The starting design, a 123-residue nanobody, sat across strands, loops and nearby helical residues of its target, proteinase inhibitor I25 cystatin.

Target: MKIAKTIEYAATPEEVFAVLSDVKFQEAKCAATAAIKHSADVETVGDHTVITTERILPSDGLPDFAKSMVGDTLKVTETQDWGPAAAGGGRRGTVEMAVAGAPIALKGTLMLAPGAGGTVETLEAELKAKVPLIGGKIEKAAAPPIEEAIDIEATTAKTWLKR

Starting nanobody: QWQLVESGGGLVQAGGSLRLSCTASGFTFSTYGFGWYRQTAGNEREWVAFILSIGNANYADSVKGRFTISRDNAKNTVYLQMNSLKPEDTAVYYCAALDELPWDEDSEDDSYWGQGTPVTVSS

The predicted pose of the binder on its target:
């Protein structure tokens, strides 16, 4: 199942990336998505920036099918791997997200590009559950919460850019 | 090559019980989930239950409270305990492996099925 998001920021790509790569922002991002517990790490590996978050989330907002699969809480691990700044300040990266003990994962690409109003962030990813006959049902159940979390994270980033 | 072998099917009276077994070989069993599926003549295969590598289980509504899926990693075996059987449970039962890491090197052909074990529930 494909997931695509475009987020516009009234800031330069360098200013946006400074927020995204701030470990305090990554912790605020996790808290904004209602994580009960969370951790974040930002590491430089060569010319790449690797952002890792872990969240323990309540399952209360999930459809009944998904709640019975994961129980009362779920552990979500996300890794973003950003390449170096290009001329003009843009960046390209990858994202991976997995839910511990559930047969679902997300993989995709991230981009920060200069735009007319500042910066355009693009997410293009695939949400996949490899369960015969019911994988599509699992993907459809997981997609709305994931898209909502992305929107909350974007709002949190915009708030940080005003600071 | 991956192999899954179902066993334990047979003829049983309504209200009775059976335990199905699925033995896996050629897998790293402990890292895979497994599912039970069933098929009646002239119909498409339907999902019954699955169990993940960490032991979490889920059931189709039609079998909730009557069937229990379990796993024994030491024996590379998945079980389906079927209680309070109904004539509607009559089918050929299949197990399948579930790839919980969908982009690993086995991802191209990770829908493996056993040969099936027939279950007949008489009234």
């Amino acid at each position: 199942m494909k997931i695509a998001k475009t987020i516009e920021y009234a800031a330069t790509p360098e200013e946006v990336f400074a927020v995204l790569s701030d470990v305090k922002f990554q912790e605020a991002k996790c808290a904004a998505t209602a994580a009960i517990k969370h951790s974040a790490d930002v590491e430089t590996v060569g010319d790449h920036t690797v952002i890792t978050t872990e969240r323990i989330l309540p399952s209360d907002g999930l459809p009944d099918f998904a709640k019975s699969m994961v129980g009362d809480t779920l552990k979500v691990t996300e890794t973003q791997d950003w390449g170096p700044a290009a001329a003009g300040g843009g960046r390209r990266g990858t994202v991976e997200m997995a839910v511990a003990g559930a047969p679902i994962a997300l993989k995709g690409t991230l981009m920060l590009a200069p735009g007319a109003g500042g910066t355009v962030e693009t997410l293009e990813a695939e949400l996949k559950a490899k369960v015969p006959l019911i994988g599509g049902k699992i993907e459809k159940a997981a997609a709305p919460p994931i898209e909502e979390a992305i929107d909350i994270e974007a709002t949190t980033a915009k708030t940080w850019l005003k600071r | 090559q991956w192999q899954l072998v179902e066993s334990g099917g047979g003829l049983v009276q309504a209200g009775g019980s059976l335990r199905l077994s699925c033995t896996a070989s050629g897998f790293t069993f402990s890292t895979y989930g497994f599912g039970w599926y069933r098929q009646t003549a002239g119909n498409e295969r339907e999902w019954v239950a699955f169990i993940l590598s960490i032991g979490n289980a889920n059931y189709a509504d039609s079998v909730k409270g009557r069937f229990t899926i379990s796993r024994d990693n030491a024996k590379n075996t998945v079980y389906l305990q079927m209680n309070s059987l109904k004539p509607e449970d009559t089918a050929v039962y299949y197990c399948a492996a579930l790839d919980e890491l969908p982009w690993d090197e086995d991802s191209e052909d990770d829908s493996y099925w056993g040969q099936g074990t027939p279950v007949t529930v008489s009234s």

With each chain numbered sequentially, the nanobody's framework residues Y37, R45, W47 and W113 gathered around target P132, L133 and I134. CDR2 faced target S68, M69, G101 and P103, while CDR3 lay along target K130 to P132 and rested W103 on the strands. Structures and changes in binding alike were predicted rather than measured. Each step mutated the incumbent, the best design up to that point.

The first step, N56G/P102D, had no expected effect on affinity. G56 gave up a hydrogen bond to the backbone of target M69, and D102 lost the proline's packing on target A105, K128 and K130 while keeping its backbone hydrogen bond to the last. New contacts from binder E100 to target G101 and A102 may have compensated. The starting design remained the incumbent.

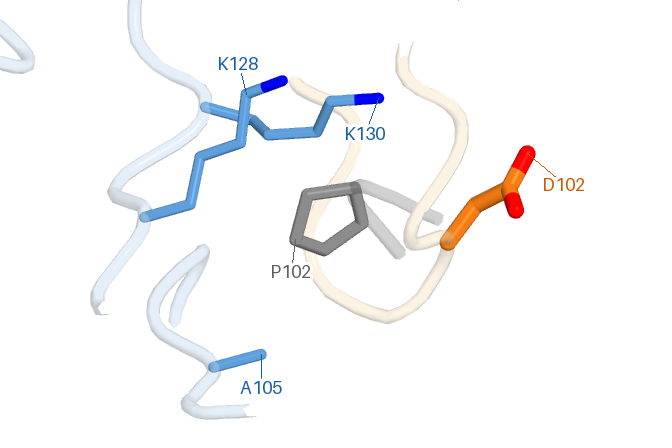
P102D beside target A105, K128 and K130, with the old side chain gray, the new one orange and target residues blue. Dashes in these pictures mark polar contacts in a single prediction; the text counts only contacts that most of the models share.

Relative to the incumbent, L52S/D110W weakened the predicted association. L52 in CDR2 had leaned on target P103, whereas D110 in CDR3 had no stable partner. Neither replacement could be placed reliably, so the loss of a nonpolar contact at position 52 was only a possible cause.

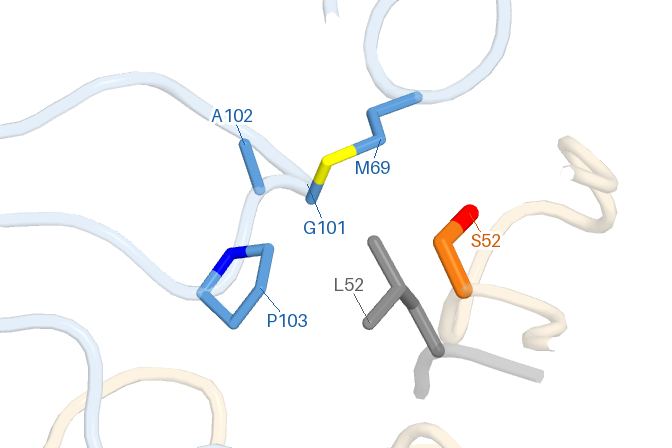
L52S near target M69, G101, A102 and P103.

Under P102Q/S107T, the modelled interaction was essentially unaffected, and the incumbent stayed. Q102 only grazed target K130, and T107 lost the serine's faint contact with that lysine. The proline's packing again appeared dispensable.

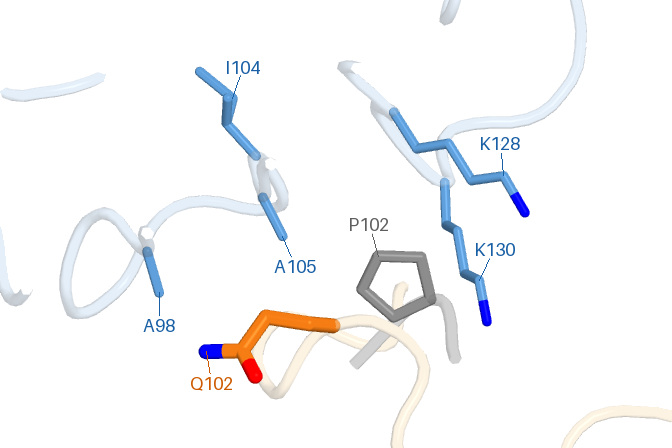
P102Q with target A105, K128 and K130.

Next came I54M/E100M, for which predicted binding held without improving. M100 extended the glutamate's contact with target P103 to G101 and A102, but M54 loosened from target G101. Binder W47 and W103 also lost target F65 and L106, respectively, so gains and losses may have cancelled.

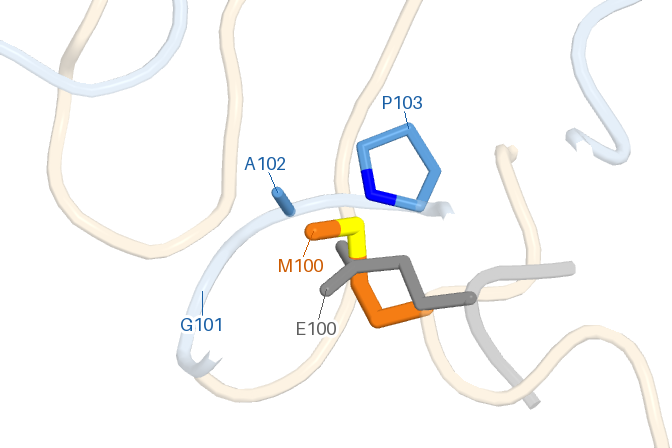
E100M against target G101, A102 and P103.

As a result of P102S/W103F, computed affinity was neither gained nor lost, and the pair was set aside. F103 still covered target A105, L106, K107 and K128, though not E126. S102 merely brushed target K130, and binder N58 lost its hydrogen bond to target S68. A smaller aromatic ring seemed sufficient for this strand surface.

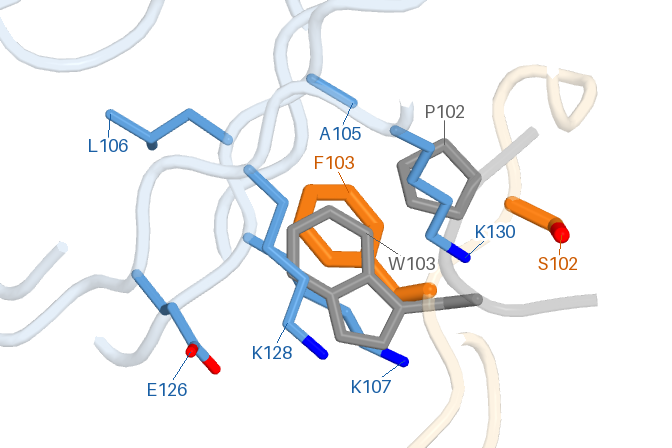
W103F and P102S over target A105 to K107, E126, K128 and K130.

The predicted effect of L98W/E105T on affinity was beneficial, and this variant became the incumbent. In CDR3, W98 kept the leucine's contacts with target V131 and P132, added packing on target K130 and hydrogen-bonded to its backbone. Binder F50 also reached target V131. Position 105 had no stable contact before or after, so the indole, which combines a broad face with a hydrogen-bond donor, was the likelier cause, although it was not tested alone.

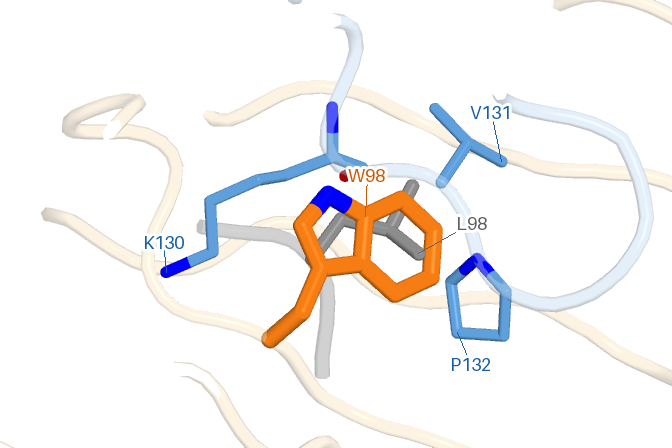
L98W at target K130, V131 and P132.

Compared with that incumbent, D109K/S111A strengthened the modelled association and was carried forward. K109 lost the aspartate's marginal contact with target K130, and A111, like the serine, scarcely met target P132. The gains lay elsewhere in CDR3: P102 and W103 made backbone hydrogen bonds to target K130 and K128, respectively, and binder S107 packed against target K130. The mutations may have acted indirectly, by changing how the loop settled.

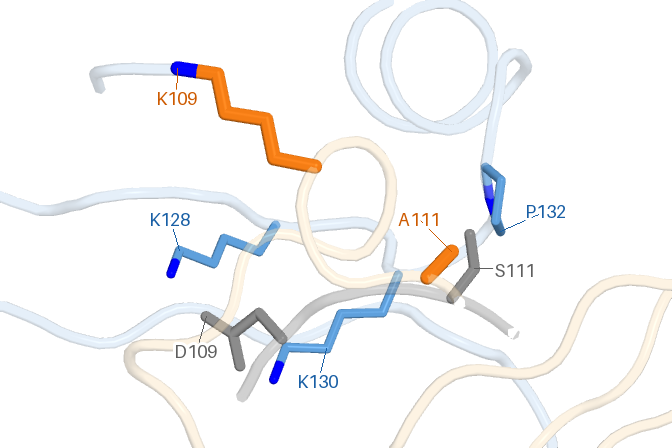
S111A and D109K near target K128, K130 and P132.

Under F50Y/W98L, the predicted interaction was strongly disfavoured. Returning to leucine removed the packing and hydrogen bond at target K130, while Y50 in CDR2 exchanged target V131 and I134 for P103. Despite some new contacts elsewhere, binder W103 and T105 lost hydrogen bonds to target K128 and K130. This was consistent with W98 anchoring CDR3, though the tyrosine could have shared the blame.

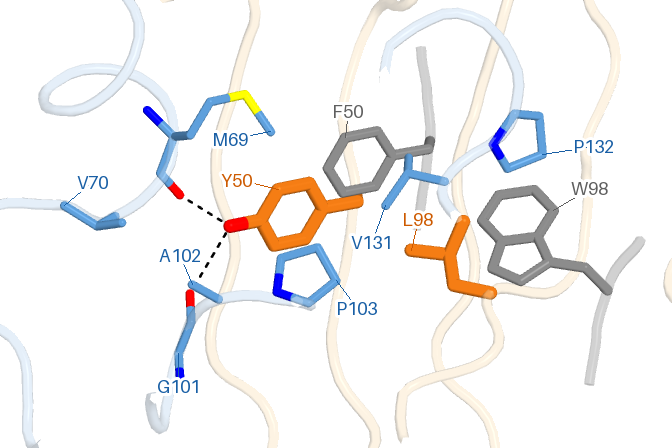
F50Y and W98L among target M69, P103, V131 and P132.

The following step was E100D/P102D, with which computed binding improved, giving a new incumbent. D100 remained at the fringe of target K130, and D102 preserved the backbone hydrogen bond to it. Binder T105 gained a backbone hydrogen bond to that lysine, and binder W113 reached target L133. Added negative charge may have suited the nearby lysines, but P102D had brought no gain alongside N56G, so any benefit presumably depended on the surrounding sequence.

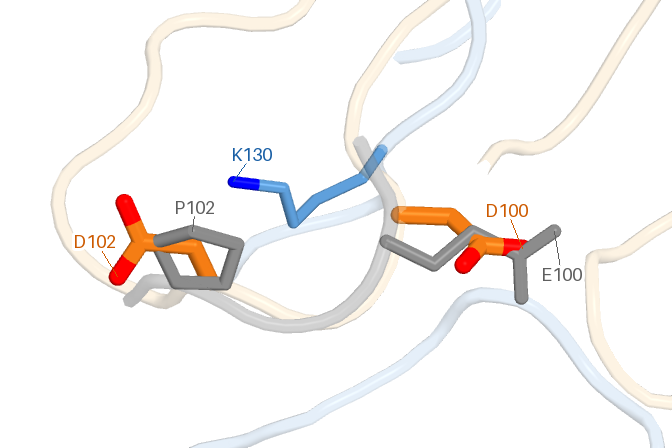
P102D and E100D around target K130.

With F50W/D100N, predicted affinity was lost relative to the incumbent. F50 had bridged target M69, P103, V131 and I134, of which W50 retained only P103 and V131. N100 stayed as peripheral as the aspartate but lacked its charge. Either a poorly fitting larger ring or weaker attraction to target K130 could have been responsible.

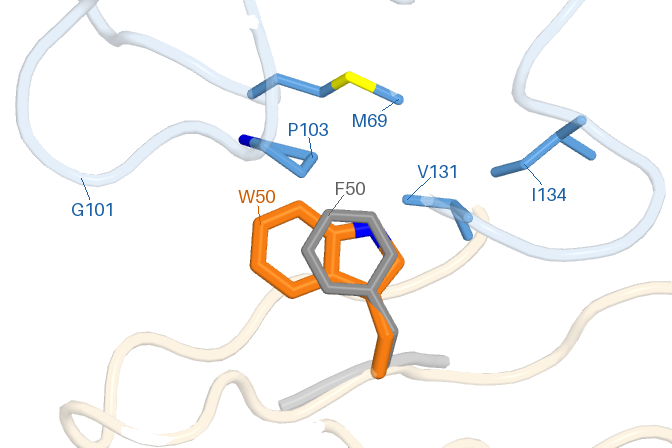
F50W amid target M69, P103, V131 and I134.

The expected effect of I54S/N58M on affinity was detrimental. S54 lost the isoleucine's light touch on target G101, yet M58 added target A102 to its contact with M69, and binder N56 gained a hydrogen bond to the backbone of target G101. These contacts did not explain the decline.

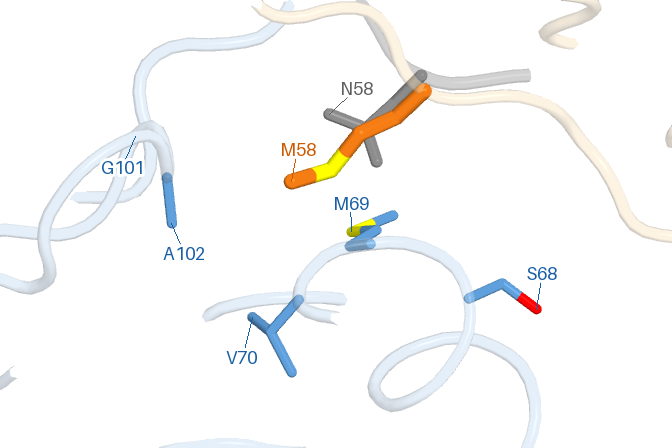
N58M beside target S68, M69, G101 and A102.

Against the same incumbent, L52Y/D99V greatly weakened the computed association. Y52 lay on target A102 and P103 as the leucine had, and position 99 still only skimmed target K130, so the contacts offered no explanation. Crowding by the tyrosine and loss of an acidic group near the lysine were both plausible.

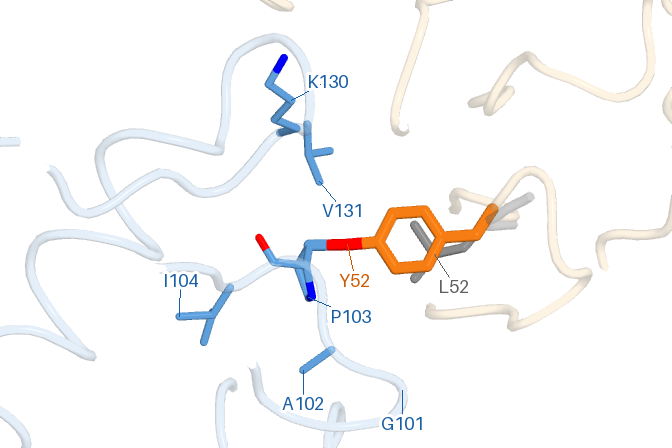
L52Y facing target G101 to I104, K130 and V131.

Under N58Y/W103F, the predicted interaction was largely unaffected, and the incumbent stood. Y58 stayed on target M69 and added a hydrogen bond to the backbone of target G101. F103 reproduced the tryptophan's contacts, including the backbone hydrogen bond to target K128, again suggesting that either ring could serve.

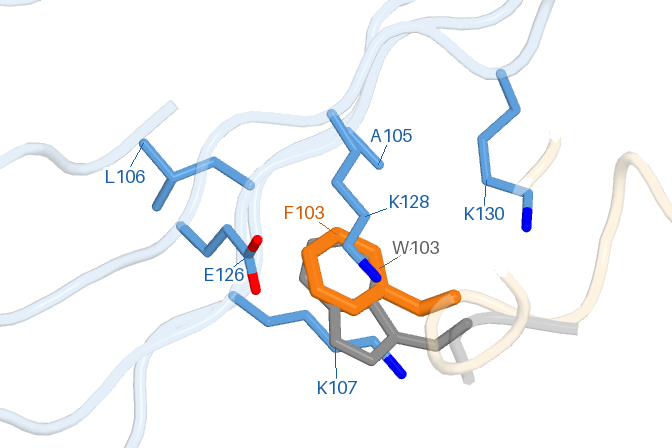
W103F on target A105 to K107, E126 and K128.

In the case of N56L/N58L, modelled binding worsened. L56 touched target A102 as well as G101, and L58 remained on target M69, but binder L52 lost target A102 and binder W113 lost target L133. The leucines may have displaced existing packing instead of adding to it.

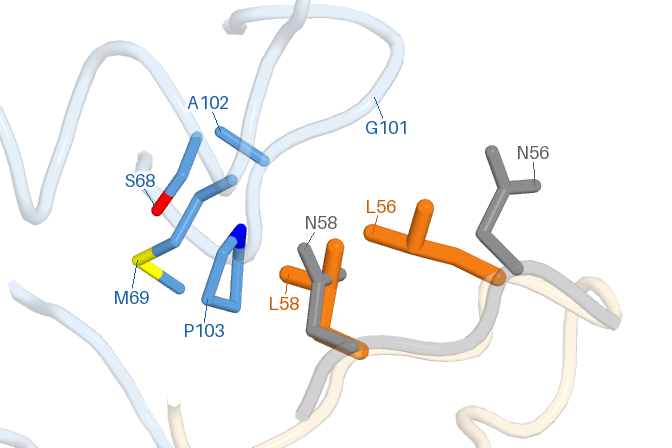
N58L and N56L near target S68, M69 and G101 to P103.

As a result of F50Y/S107F, predicted affinity fell. Y50 lost target I134, as both earlier replacements of F50 had. F107 still lay against target K130 but lacked the serine's hydrogen bond to the backbone of target V131, and binder D102 and T105 lost their backbone hydrogen bonds to target K130. A bulky ring at position 107 may have disturbed this polar network.

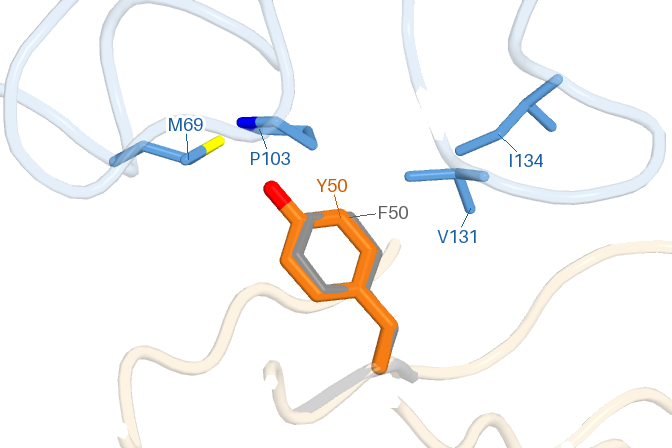
F50Y with target M69, P103, V131 and I134.

The best design overall was therefore the incumbent set by E100D/P102D, carrying L98W/E100D/P102D/E105T/D109K/S111A. It was predicted to bind far better than the starting design, through a confidently modelled interface.

Final nanobody: QWQLVESGGGLVQAGGSLRLSCTASGFTFSTYGFGWYRQTAGNEREWVAFILSIGNANYADSVKGRFTISRDNAKNTVYLQMNSLKPEDTAVYYCAAWDDLDWDTDSEKDAYWGQGTPVTVSS

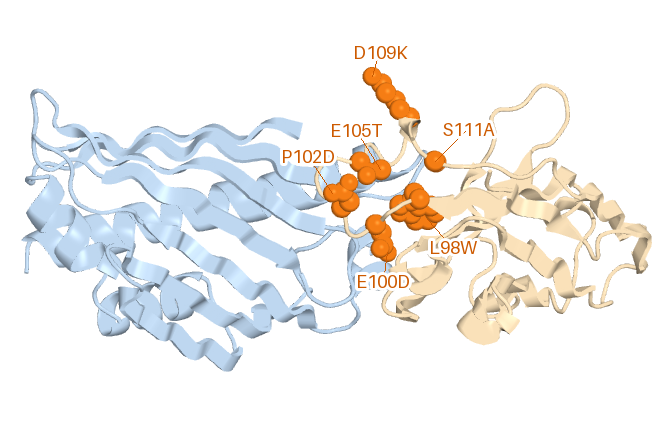
The final complex, with the target pale blue, the binder pale orange and side chains that differ from the start as orange spheres.

Taken together, the predictions favoured a binder that gripped the target stretch from K130 to I134 through both packing and hydrogen bonds to its backbone. Framework Y37, R45, W47 and W113, never varied, covered its nonpolar end. In CDR3, the preferred combination was tryptophan at 98, a small hydrogen-bonding serine at 107 and aspartates at 99, 100 and 102 near target K130, accompanied by binder T105, K109 and A111. Position 103 accepted either tryptophan or phenylalanine on the strands. In CDR2, the models preferred phenylalanine at 50, the only ring tried there that reached target I134, with leucine at 52 against target A102 and P103.

Because mutations came in pairs, the changes to avoid were less certain individually. The disfavoured variants enlarged binder F50, put serine or tyrosine at 52, removed the charge at 99 or 100, reverted W98, placed a ring at 107, or replaced the asparagines at 56 and 58 with aliphatic side chains. Extra contact with the target loop around G101 did not reliably improve predicted binding, whereas every improvement came with closer engagement of target K130.